Side-chain swaps in an antibody against a bacterial tautomerase family protein

The target was a bacterial protein of the tautomerase family. Its site consisted mostly of loops, bearing prolines and charged side chains, together with part of a helix. All structures and binding effects described here were computed, and none was measured in a laboratory.

Target sequence: MPLVRISLRRGKSAQHIAAIRNSVYRAMVEAFNVPQNDRFILVHQHDTEEFDYDPNYLDVPRTDDLVIIQIACNNTRTIEQKKAFYQRTAELLSKEPGLRPQDVFINLLETGKENWSFGNGVAQYA

Starting antibody Fv: VH: QVQLQQSGPELVRPGASVKMSCKASGYTFTSGYMHWVKQRPGQALEWIGMIYPRRGTITLNQKFRGKATLNVDKSSNTAYMQLSSLTSEDSAVYYCAREDGAYTYWGQGTTLTVSS VL: DIQMTQSPASLSASVGETVTITCRASENILFILTWYQQKQGKSPQLLVYNANRLKEGVPSRFSGSGSGTQFSLKINSLQPEDFGGYFCQHDLLLPYTFGGGTKLEVK

Computed backbone of the complex, before any changes:
Amino acid sequence: MPLVRISLRRGKSAQHIAAIRNSVYRAMVEAFNVPQNDRFILVHQHDTEEFDYDPNYLDVPRTDDLVIIQIACNNTRTIEQKKAFYQRTAELLSKEPGLRPQDVFINLLETGKENWSFGNGVAQYA
Amino acid sequence: QVQLQQSGPELVRPGASVKMSCKASGYTFTSGYMHWVKQRPGQALEWIGMIYPRRGTITLNQKFRGKATLNVDKSSNTAYMQLSSLTSEDSAVYYCAREDGAYTYWGQGTTLTVSS
Amino acid sequence: DIQMTQSPASLSASVGETVTITCRASENILFILTWYQQKQGKSPQLLVYNANRLKEGVPSRFSGSGSGTQFSLKINSLQPEDFGGYFCQHDLLLPYTFGGGTKLEVK
């Protein structure tokens, strides 16, 4: 179960945003074996003063087209699956919607199954 | 149409400074990095550095720290590079180059000749 | 810094031949490699980005391939306008670096 939060600057078209959502989901299916009917993706659009980033952190140059992708998921993937996911996400986004690979920022937030409640106040995984 | 028009050839003496320009048109000047590249005859291209006009963020190749200074004038859509303490090793063609999504556009080059 | 090693440094070929130019990175650069053409006395022109994506308008006789540390630019059925300089660049991390170039000359 990945919960995805995607943050970017306001002003992109609906098609651009849909391409981002679809590329990230496809990467999760391919690299993380995410099943059908397991898609929770939120897009957060920010005005200029609400989107502060370091343009050169770790010598990766970024632009205002930066997309920050944060995924909460259970700790069930190997380092090799994570590396495959990072690379594949950058590849897919560079094709659709055509992002610079340097503008793809990914953070995985791994947690335990007891840390989820999908409704009704129930811990369905625990 | 994207165009990068660079300033004309420069002939200067050793020890002097020179400032060259790169005027951009056909796109939003502040939306991507402007790069500077050095080309000496028979040698590989060298990346000098870049500036992000919207933020004024400058990143220089360590080899060019103290040699190159980058600036922009957003009101005229123009990037500038100043080279200081010139030597014969600075004689080259200098290009500005701009990323536009996946594509890169190059200026026509500015020839710098440093002669005694 | 990531070093880019390009070979051959020069290459003679006839119109109609197929040639391949290679570029090796000192570190894994994934797919983040660019190919340029530079004709004598002209500025560089983008050919291929992200290792294998052709710029709009570049003839299909050009193709890029490779990933990781080994990359190739292939030119099928050379045309007279294809003679000139070719070089690669990585843009994975700063500083960006270029290959030493290949001069493609008519035989």

Residues were numbered sequentially along each chain. At the start, heavy-chain Y33 and M50 and light-chain L94 and Y96 gathered around target P61. Heavy-chain R54, R55 and E99 formed salt bridges with target D64, D52 and R100, respectively, while light-chain F31 lay against the helix.

Trial 1 combined heavy-chain R54M with light-chain F31Q and L94K, and was predicted to weaken binding greatly. The original residues had supplied the salt bridge to target D64, an aromatic ring against target A90, E91 and P101, and packing on target D59 and P61. The variant could not be placed reliably. Losing both a charge pair and hydrophobic surface may have been responsible, but no single swap could be blamed.

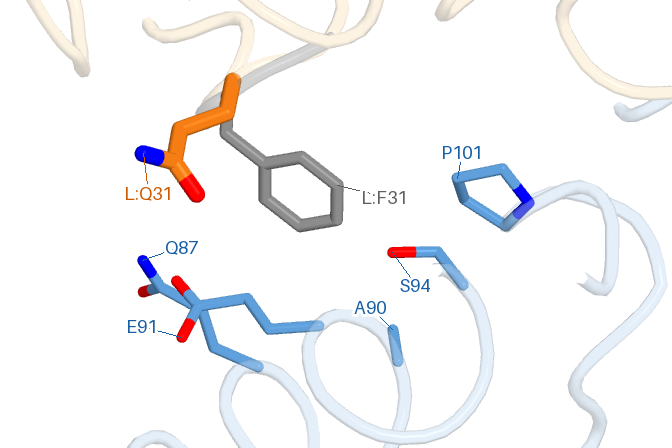
Light-chain F31Q, overlaid on the earlier design's pose near target Q87, A90, E91, S94 and P101, with the old side chain gray, the new one orange and target residues blue. These views use one predicted model apiece and draw its polar contacts as dashes; the text follows the consensus of the predictions, so the two can differ.

Trial 2 made heavy-chain Y52F in the starting design, and the modelled interaction stayed about the same. Tyrosine had rested on target T63 and hydrogen-bonded to target D64. Phenylalanine, lacking the hydroxyl, lay against target P55 instead, and heavy-chain R55 also gained contact with that proline. The new packing perhaps offset the lost bonds. The swap was not kept.

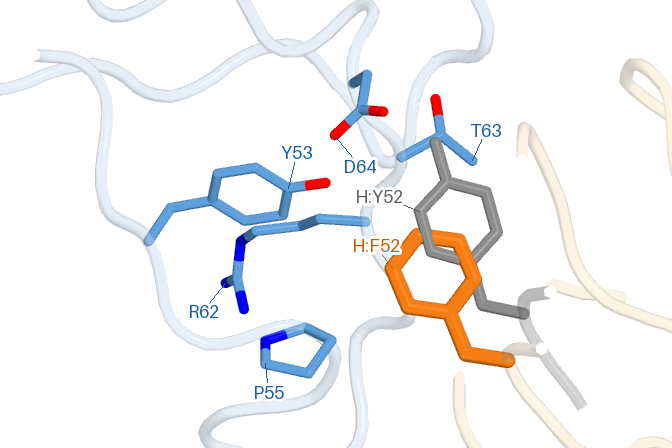
Heavy-chain Y52F with target Y53, P55, R62, T63 and D64.

In trial 3, light-chain L94Y made the modelled interaction much weaker. Leucine had fitted against target D59 and P61 while its backbone hydrogen-bonded to that of D59. With tyrosine, no dependable binding arrangement emerged, suggesting that the larger, rigid ring did not fit this close approach.

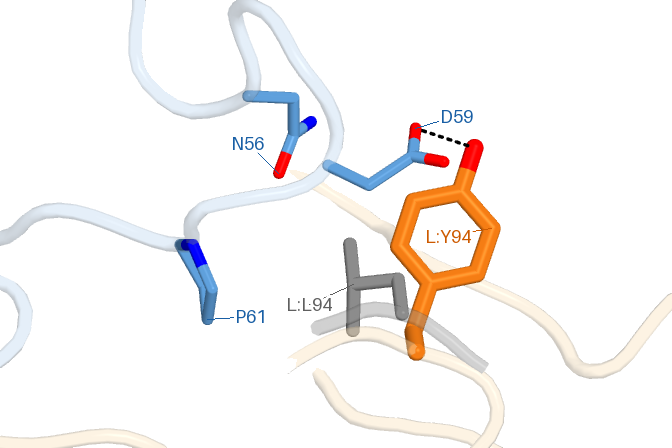
Light-chain L94Y beside target N56, D59 and P61.

Trial 4 paired heavy-chain A102L with light-chain I32L and was predicted to strengthen binding. The alanine in CDR-H3 had made no lasting contact, whereas the longer leucine reached target G98, a residue with no side chain to shield its backbone. Light-chain residue 32 touched target P101 before and after. The added reach was a plausible explanation, although neither swap was tested alone. Both entered the best design so far.

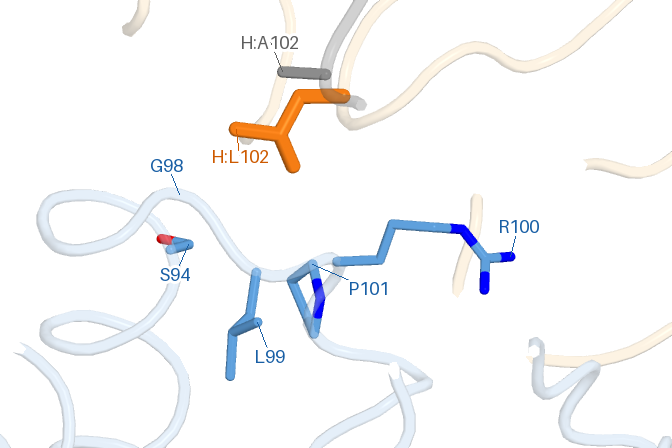
Heavy-chain A102L with target S94, G98, L99, R100 and P101.

Trial 5 introduced light-chain D91T, and the modelled interaction became stronger. Both residues hydrogen-bonded through their backbone to target Q102, so the contacts did not explain the gain. A neutral threonine may have been less costly to shield from water than a charged aspartate. The swap was carried forward.

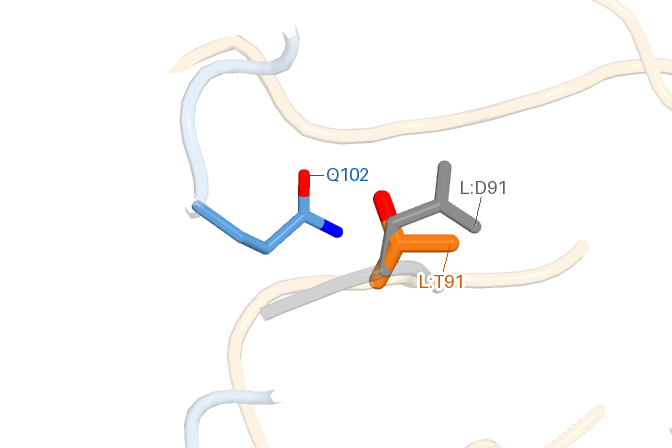
Light-chain D91T beside target Q102.

Trial 6, heavy-chain S31T with T57S, was predicted to weaken binding and was discarded. Heavy-chain S31 had only grazed target T63, and threonine there held no stable contact. At heavy-chain position 57, removing a methyl group reduced the packing on target P55 to a glancing touch. Either loss could have mattered.

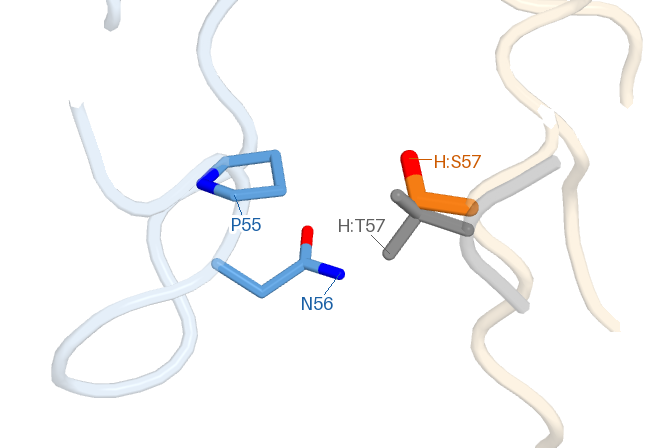
Heavy-chain T57S beside target P55 and N56.

Trial 7 joined heavy-chain Y33F to light-chain F31D and R53V, and the modelled interaction became far weaker. Heavy-chain Y33 had hydrogen-bonded to the backbone of target P55 and R62, light-chain F31 had covered target Q87, A90, E91 and P101, and light-chain R53 had leaned on target K95. The new complex was too uncertain for its contacts to be read. One possible cause was the exchange of a broad ring for a negative charge near target E91.

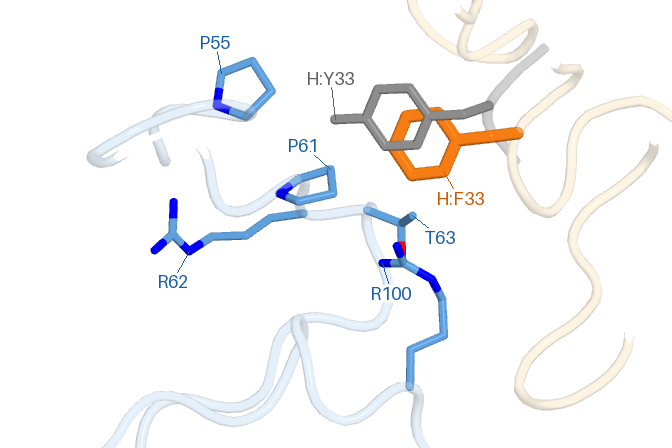
Heavy-chain Y33F with target P55, P61, R62, T63 and R100.

In trial 8, heavy-chain Y33Q with light-chain F31L and R53K was predicted to weaken binding sharply. Glutamine kept the backbone bond to target R62 but lost the other tyrosine contacts. Leucine failed to hold the helix, and lysine merely brushed target K95. Nearby, heavy-chain S31 gained contact with target D64, heavy-chain Y52 traded packing on target T63 for P55, and heavy-chain R55 lost its packing on target Y53. The cost could not be assigned to one swap, and none was kept.

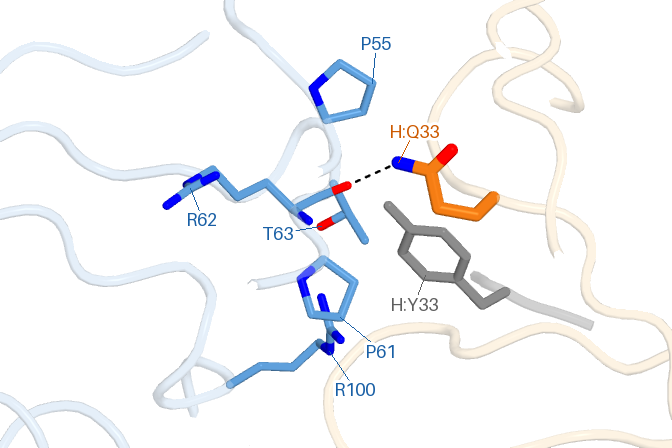
Heavy-chain Y33Q with target P55, P61, R62, T63 and R100.

Trial 9 tested heavy-chain M50Y and R54Y, which together made the modelled interaction much weaker. Methionine had lain against target P61, and arginine had paired with target D64. No reliable placement was found for the variant. Crowding at the proline, loss of the salt bridge, or both could have accounted for this.

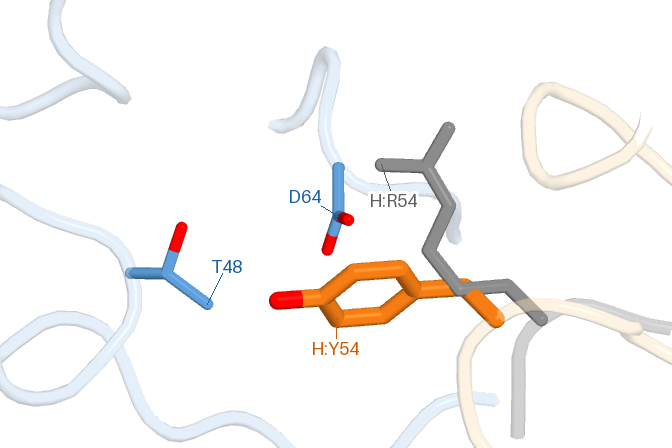
Heavy-chain R54Y near target T48 and D64.

In trial 10, heavy-chain S31Q was predicted to weaken binding. Serine's faint contact with target T63 disappeared, and glutamine found no lasting partner. So small a change in contacts explained little, although this result and trial 6 were both consistent with a preference for the smaller serine.

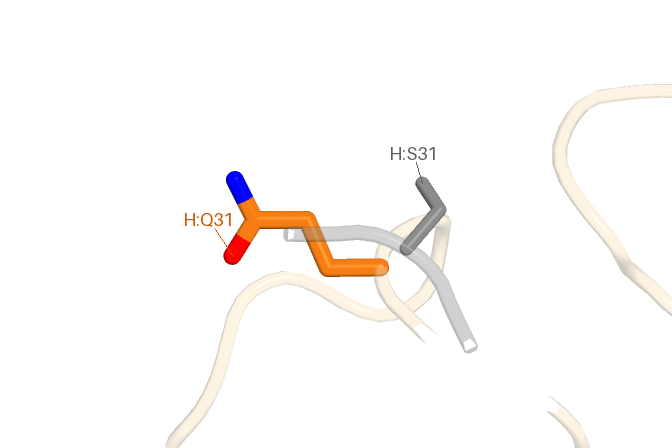
Heavy-chain S31Q, with no target residue close enough to be drawn.

Trial 11 made heavy-chain Y33L, and the modelled interaction grew stronger. Leucine gave up the hydrogen bonds to the target backbone and the packing on target P61 and R62, retaining only target T63. Elsewhere, heavy-chain L102 gained contact with target S94. A compact hydrophobic residue may have let the neighboring loops settle better. The result also suggested that losing tyrosine was not in itself the problem in trials 7 and 8. This variant became the best design so far.

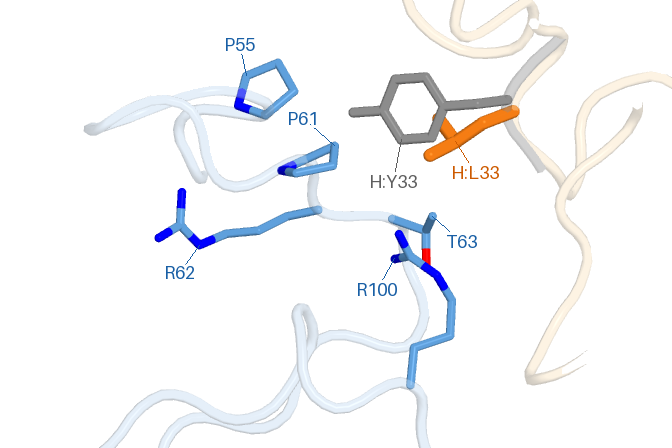
Heavy-chain Y33L with target P55, P61, R62, T63 and R100.

Trial 12 tested heavy-chain T57S alone and left predicted binding essentially unchanged. Serine rested on target P55 as threonine had, so the methyl group appeared dispensable. That pointed toward heavy-chain S31T as the liability in trial 6, though the surrounding design had since changed. Threonine was retained.

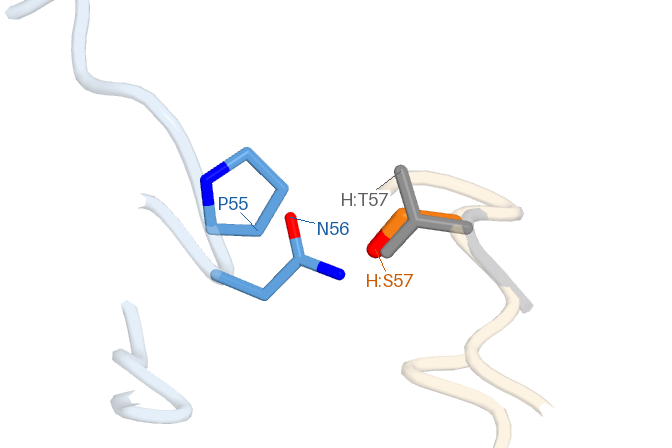
Heavy-chain T57S with target P55 and N56.

Trial 13 combined heavy-chain T57S with light-chain L30V, and the modelled interaction was about as strong as before. Serine still met target P55, and valine preserved leucine's contact with target Q87. Both spots seemed to tolerate a shorter side chain, but neither swap was adopted.

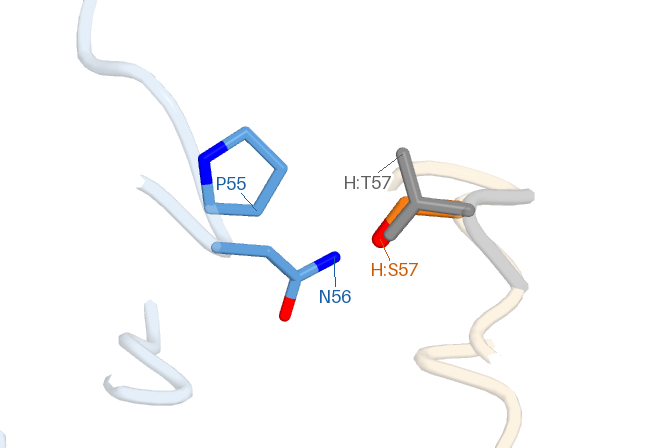
Heavy-chain T57S near target P55 and N56.

Trial 14 brought together heavy-chain R54K and D100L and light-chain L93R, and was predicted to strengthen binding. Lysine preserved the salt bridge to target D64 and packed against it, despite lying near the like charge of target R9. Heavy-chain residue 100 had no persistent target contact in either form. Light-chain R93 lay against target D59 as leucine had, without a salt bridge. A more positive binder may have suited this acidic loop, but the contributions were not separated. All three swaps were kept.

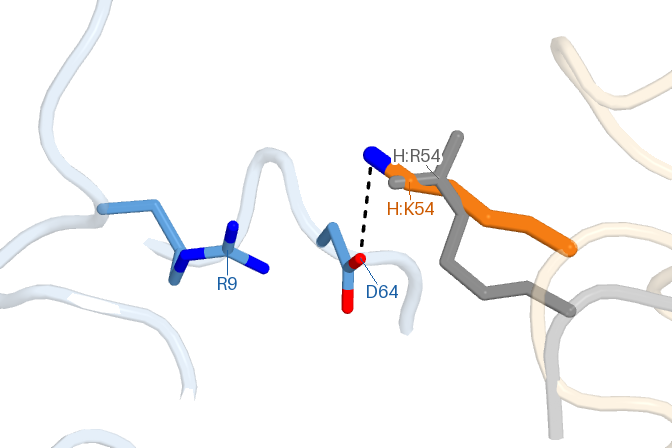
Heavy-chain R54K with target R9 and D64.

The design from trial 14 was the best overall, carrying heavy-chain Y33L, R54K, D100L and A102L and light-chain I32L, D91T and L93R. Its interface was modelled with confidence, and its predicted binding was far stronger than that of the starting design.

Final design: VH: QVQLQQSGPELVRPGASVKMSCKASGYTFTSGLMHWVKQRPGQALEWIGMIYPKRGTITLNQKFRGKATLNVDKSSNTAYMQLSSLTSEDSAVYYCARELGLYTYWGQGTTLTVSS VL: DIQMTQSPASLSASVGETVTITCRASENILFLLTWYQQKQGKSPQLLVYNANRLKEGVPSRFSGSGSGTQFSLKINSLQPEDFGGYFCQHTLRLPYTFGGGTKLEVK

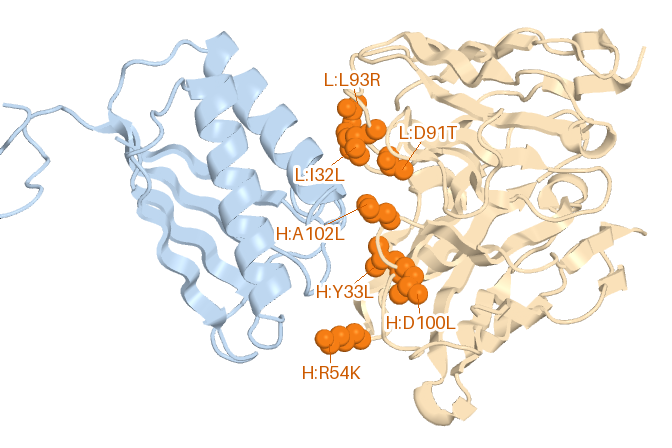
The whole final complex, with the target pale blue, the binder pale orange and side chains that differ from the start as orange spheres.

Against this target, the predictions favored aliphatic side chains along the loops: methionine at heavy-chain 50 and leucine at light-chain 94 around target P61, leucine at heavy-chain 33 on target T63, and leucine at heavy-chain 102 reaching target S94 and G98. The favored designs also kept an aromatic ring at light-chain 31 against the helix, a positive charge at heavy-chain 54 for target D64, and a negative one at heavy-chain 99 for target R100, although none of these was tested alone. Neutral threonine was preferred to aspartate at light-chain 91, while heavy-chain 57 accepted either serine or threonine. The predictions argued against tyrosine at light-chain 94 and against enlarging heavy-chain S31. Less certainly, because those swaps came in groups, they discouraged adding bulk at heavy-chain 50, removing the charge at heavy-chain 54, or giving up the ring of light-chain F31.